Side-chain substitutions in a minibinder against LptC

A binder meeting the edges of β-strands faces a double chemical problem: it must pair with backbone groups that would otherwise hydrogen-bond to water, and it must fit the side chains around them. Here the strands belonged to LptC from Thioalkalivibrio, a lipopolysaccharide export system protein, and the binder was a 70-residue miniprotein. All structures and binding effects described here were computed, and would need confirming by experiment.

Target sequence: MSLRRASIVLVATTVTALGFWLGRDVEQRLEVFISPAPDTPELYMEQFTLTVTGADGLPRHSIRGERMEQYQLDGSSLVETPVMVMNQPDAPDWTLNAEQAWVSPDGEEVRLYGAVHMSRPEGPAHATVDIHTRDVTVWPEPQRAESEAPVQVRSPQYQVDGTGLRADLQTSILELLHDADATYFP

Starting binder: PGLRIDLDPPDGLNVNDVNLRPRRSPSDEPRSEERREFVTPDGDRFAVVFTFEHGELVEIKVRQLDRERR

Computed backbone of the complex, before any changes:
């Protein structure tokens, strides 16, 4: 066995052993493997929906998309064409659309990339609200969202423009950080 | 801090905890404006324009002013 062949066998054996210990219920792994590339996704799904529920079994928020890839190194995920829903107990739900999302390994932080549309439909005591911005960071548990980009808020009775957004989606209170103006139509 | 707006105000328009209301009496003019500035307890400054048509309030515009540049 040449020195090069021995090296290849050693690396492949190491990968197989690691895979076996991590996947304890999979004894069908038979062969020696080569170590995967560090940034290669470990898992992916297409046309998926992931729903987080509270202790009472009711939905708290969800994310769906055309494709999701989870990366082996840190367990983070990249989502194509994400749609997030933030469930509200006494108001219509907030829906967030983006071009891509990064999801932290624990799901506690979601970064929405590209053009972002945040919307809430009309309800009995709530007017329709549409918010257009870019590159939004979301914390699903407290239902907070932030961006440093230009923001447009549109509703039948008002228009708001500014740069930089801090949104509390639970209370529907928005803060426009810079160059803000609003127009209200009684 | 910036412009803080409640998307579901219980009573009219509330900006940075200030209820925005015109001060002047109704008029029979076809169109008129009332202009004011206000400062919140946190020191944020706003310019406000109330627009009236035939004595009815039809528009409120709010713009944040610089906080006191040097």

In the starting model, the binder's first strand and the following loop paired with target S172, L174 and L176, while its fourth strand paired with target A180, A182 and Y184. Every residue numbered above 70 below is the target's, and the rest are the binder's. Each mutant was made from and compared with the reference, meaning the best design up to that point.

L3F, in the binder's first strand, left predicted affinity about the same. Like the leucine, the phenylalanine made a backbone hydrogen bond to target L176 and rested against A180. Its ring also reached A182, to no evident benefit, and the starting design remained the reference.

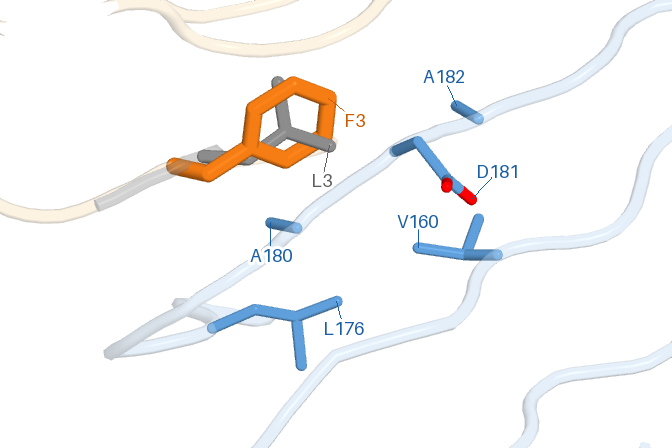
L3F near target L176, A180 and A182, with the old side chain gray, the new one orange and target residues blue. In every panel, a dashed line is a polar contact in that particular model; the text counts only contacts that most of the models share.

L3F together with I5F, in the same strand, made the modelled interaction stronger. Where I5 had touched target V160, F5 lay against V153, Y158, V160 and L174, keeping the backbone pairing. F3 now reached V160 too, binder D6 met target I173, and P9 replaced L7 in packing against Y158. Since L3F alone had changed little, the gain pointed to F5, whose ring probably filled this hydrophobic patch more completely. The double mutant became the reference.

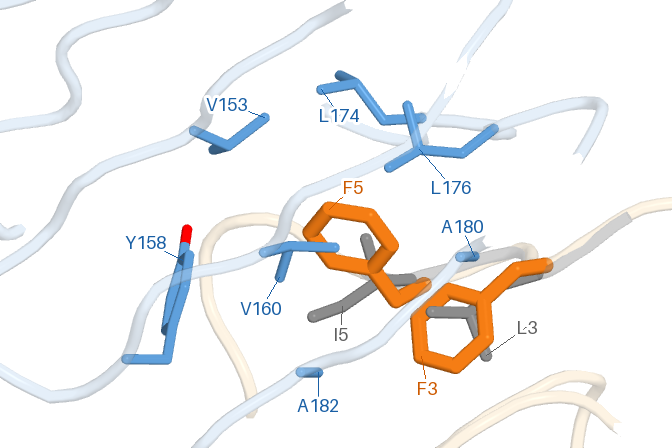
L3F and I5F among target V153, Y158, V160, L174, A180 and A182.

With L7R and D8G, in the loop after the first strand, predicted affinity was far lower. L7 had nestled against target W94, V129, S172 and L174, and D8 had formed a salt bridge with R120. The mutant could not be placed reliably, so its contacts were unknown. A charge in a nonpolar pocket, the missing acid and a floppier loop could each have contributed.

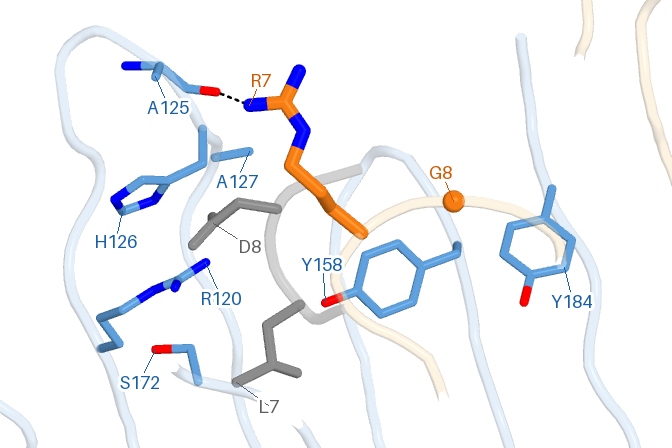
L7R and D8G with target R120, H126, Y158 and S172.

Combining the reversion F5I with D8L weakened the modelled interaction. Isoleucine kept target Y158 and L174 but lost V153 and V160, while L8 lay against R120 with no charge to offer it. Binder L7 also lost its contact with W94 and its hydrogen bond to Y158. Poorer filling and the broken salt bridge were both plausible causes.

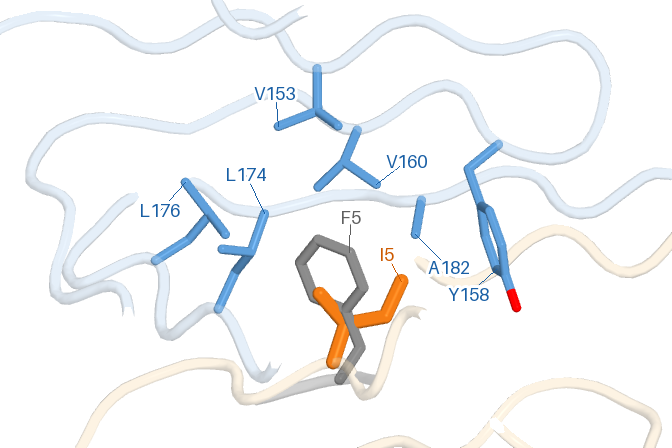
F5I beside target V153, Y158, V160 and L174.

Predicted affinity was higher with the loop substitution L13F. Leucine had touched only target Y184, whereas phenylalanine spanned Y184 and A182, probably burying more nonpolar surface on that strand. F13 joined F3 and F5 in the new reference.

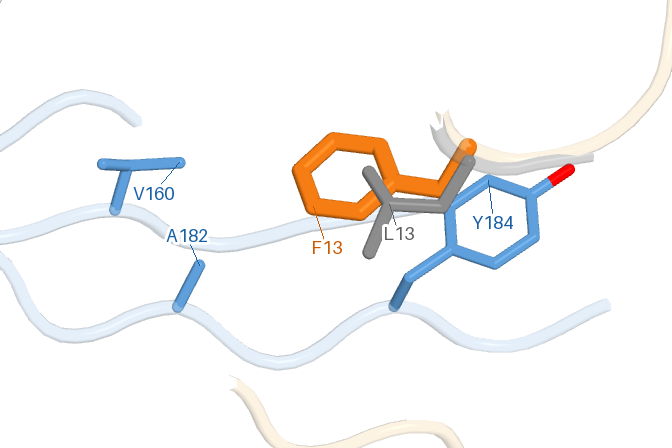
L13F beside target V160, A182 and Y184.

I60S, in the fourth strand, lowered predicted affinity. Serine preserved the backbone hydrogen bond to target Y184 but gave up the isoleucine's packing against that residue. A new contact between binder F13 and target Y158 did not compensate, suggesting that the tyrosine needed a nonpolar neighbour here as well as strand pairing.

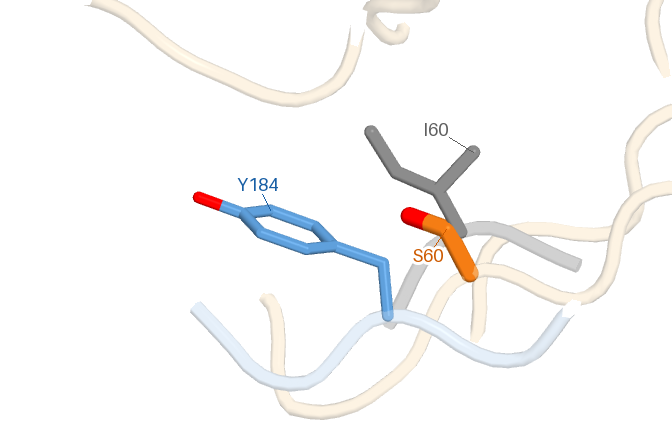
I60S next to target Y184.

The modelled interaction was essentially unchanged by R70Q, at the binder's C-terminus. Neither arginine nor glutamine made a lasting contact with LptC. Binder R63 picked up a contact with target D181, with no apparent effect, and the substitution was not kept.

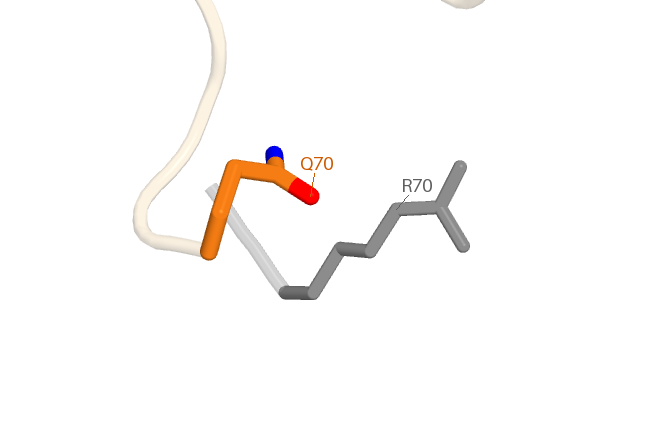
R70Q, with the old binder superimposed on the new pose and no target residue close enough to draw.

Pairing F3L with the loop substitution D66P gave much the same predicted affinity as the reference. L3 held on to target L176 and A180 but let go of V160 and A182, and position 66 had no stable contact before or after. As with L3F alone, the ring at position 3 appeared dispensable, though the reference retained it.

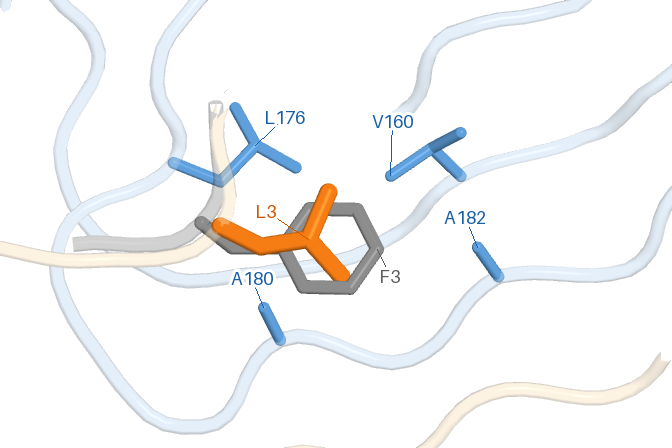
F3L near target V160, L176, A180 and A182.

F5Y made the modelled interaction much weaker. Tyrosine still touched target Y158 and V160 and kept the backbone bond, but no longer packed against V153 or L174. The contacts of binder F3 with V160 and P9 with Y158 also disappeared. The only chemical addition was a hydroxyl, which presumably was too costly to strip of water or too large for this snug, oily site.

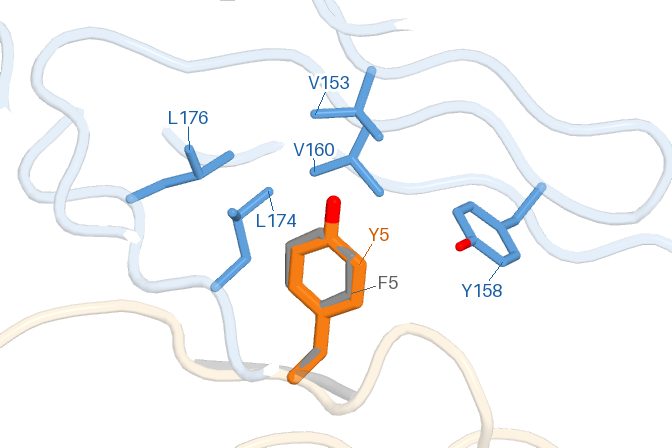
F5Y among target V153, Y158, V160 and L174.

A mutant carrying F5L and L7K had far lower predicted affinity. L5 touched target Y158 and Y184 but missed V153 and V160. K7 left the leucine's pocket for H126 and lost the backbone hydrogen bonds to Y158 and S172, as might be expected of a charge seeking water. The salt bridge from binder D8 to R120 broke as well. The two substitutions' shares of the loss could not be separated.

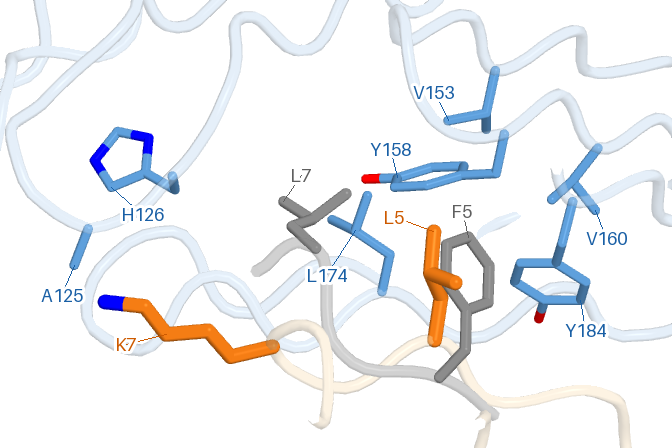
F5L and L7K with target H126, V153, Y158, V160, L174 and Y184.

F3K with L7Y sharply weakened the modelled interaction. No dependable bound structure emerged, so there were no new contacts to explain the result. F3 had faced target V160, A180 and A182, and L7 had faced W94, V129 and L174, largely nonpolar surroundings that may have suited neither a charge nor a bulky phenol.

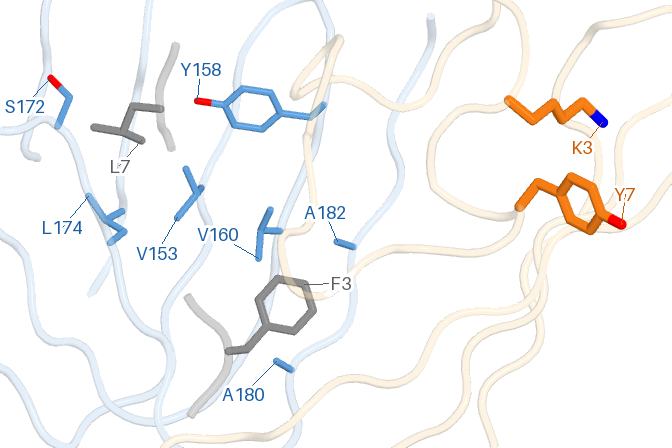
F3K and L7Y superimposed on the earlier design's pose, with target Y158, V160, S172, L174, A180 and A182.

When F5Y was combined with L7F, predicted affinity again fell far below the reference. F7 kept the leucine's contacts and added packing against target R120, Y158 and L169, yet Y5 still missed V153, and binder P9 and F13 lost Y158 and A182 respectively. F5Y alone had caused a large drop, so the extra contacts offered no rescue, and the effect of L7F itself stayed unknown.

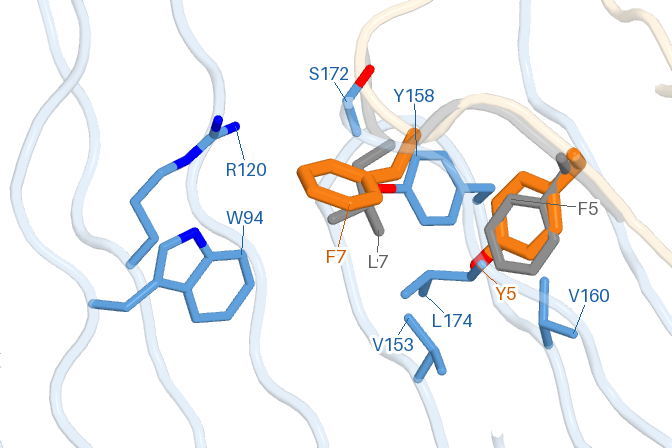
F5Y and L7F among target W94, R120, V153, Y158, V160 and L174.

F38I, in the binder's second strand, made little difference to predicted affinity. Neither side chain consistently met the target, and F38 stayed.

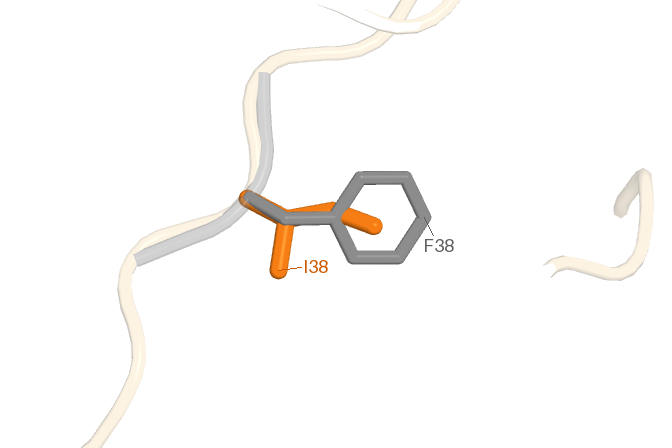
F38I, with no target residue near enough to be shown.

The modelled interaction got weaker with L7P and the reversion F13L. Proline remained against target V129, S172 and L174 but lost W94 and the backbone hydrogen bonds to Y158 and S172, perhaps partly because it has no amide hydrogen. L13 kept Y184 and traded A182 for Y158. Leucine had already fared worse than phenylalanine at position 13, so the proline could not be assigned the whole loss.

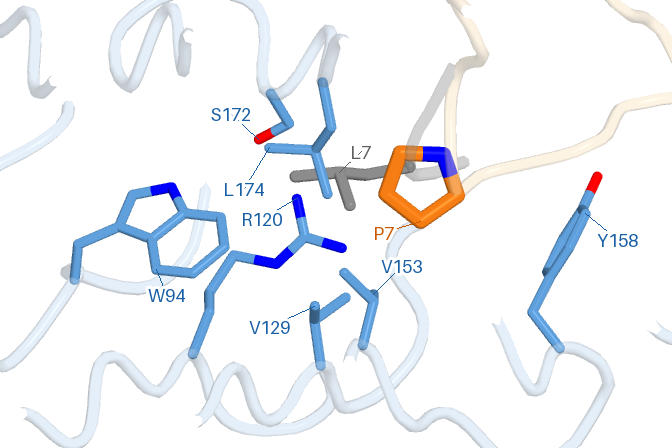
L7P near target W94, V129, Y158, S172 and L174.

V62F, in the fourth strand, gave a lower predicted affinity. The backbone bond to target A182 survived, and the new ring packed against that alanine, while binder F13 shifted from A182 to Y158. The two rings may have competed for the same surface.

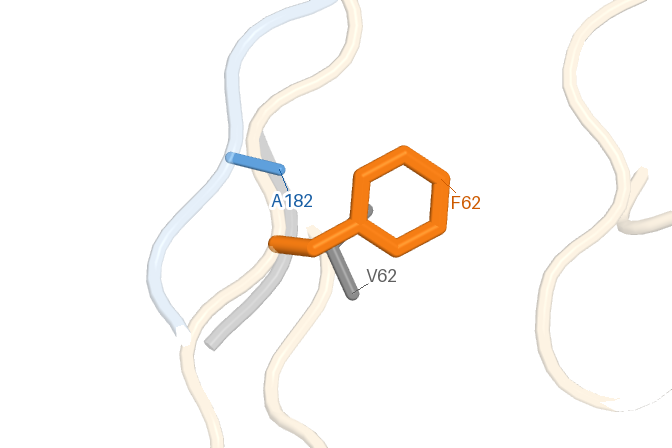
V62F next to target A182.

The best design overall carried L3F, I5F and L13F. Its predicted affinity was far higher than that of the starting binder, and its interface was modelled with confidence.

Final binder: PGFRFDLDPPDGFNVNDVNLRPRRSPSDEPRSEERREFVTPDGDRFAVVFTFEHGELVEIKVRQLDRERR

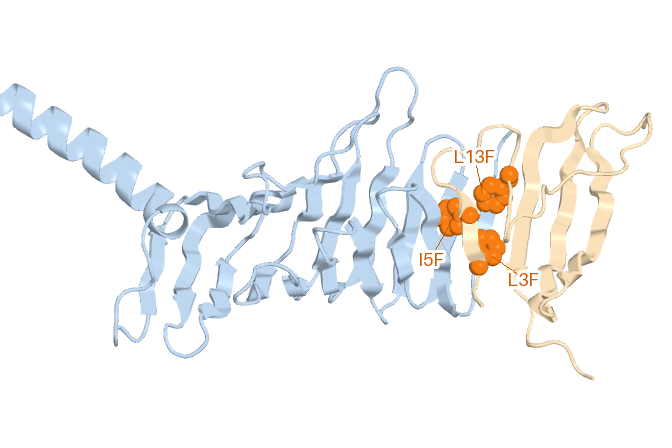
The whole final complex, with LptC pale blue, the binder pale orange and the side chains introduced by L3F, I5F and L13F as orange spheres.

The predictions favored a binder that paired its first and fourth strands with LptC's backbone and backed them with well-fitted nonpolar side chains. Phenylalanine did best at position 5, against target V153, Y158, V160 and L174, and beat leucine at 13, against A182 and Y184. Isoleucine at 60 was preferred to serine beside Y184. Leucine at 7, facing W94 and V129, and aspartate at 8, paired with R120, looked worth keeping, although they were changed only in double mutants. Position 3 accepted leucine or phenylalanine, and substitutions away from the interface did little. The models disfavored tyrosine at 5 and phenylalanine at 62 and, less certainly, a positive charge at 3 or 7 and proline or tyrosine at 7.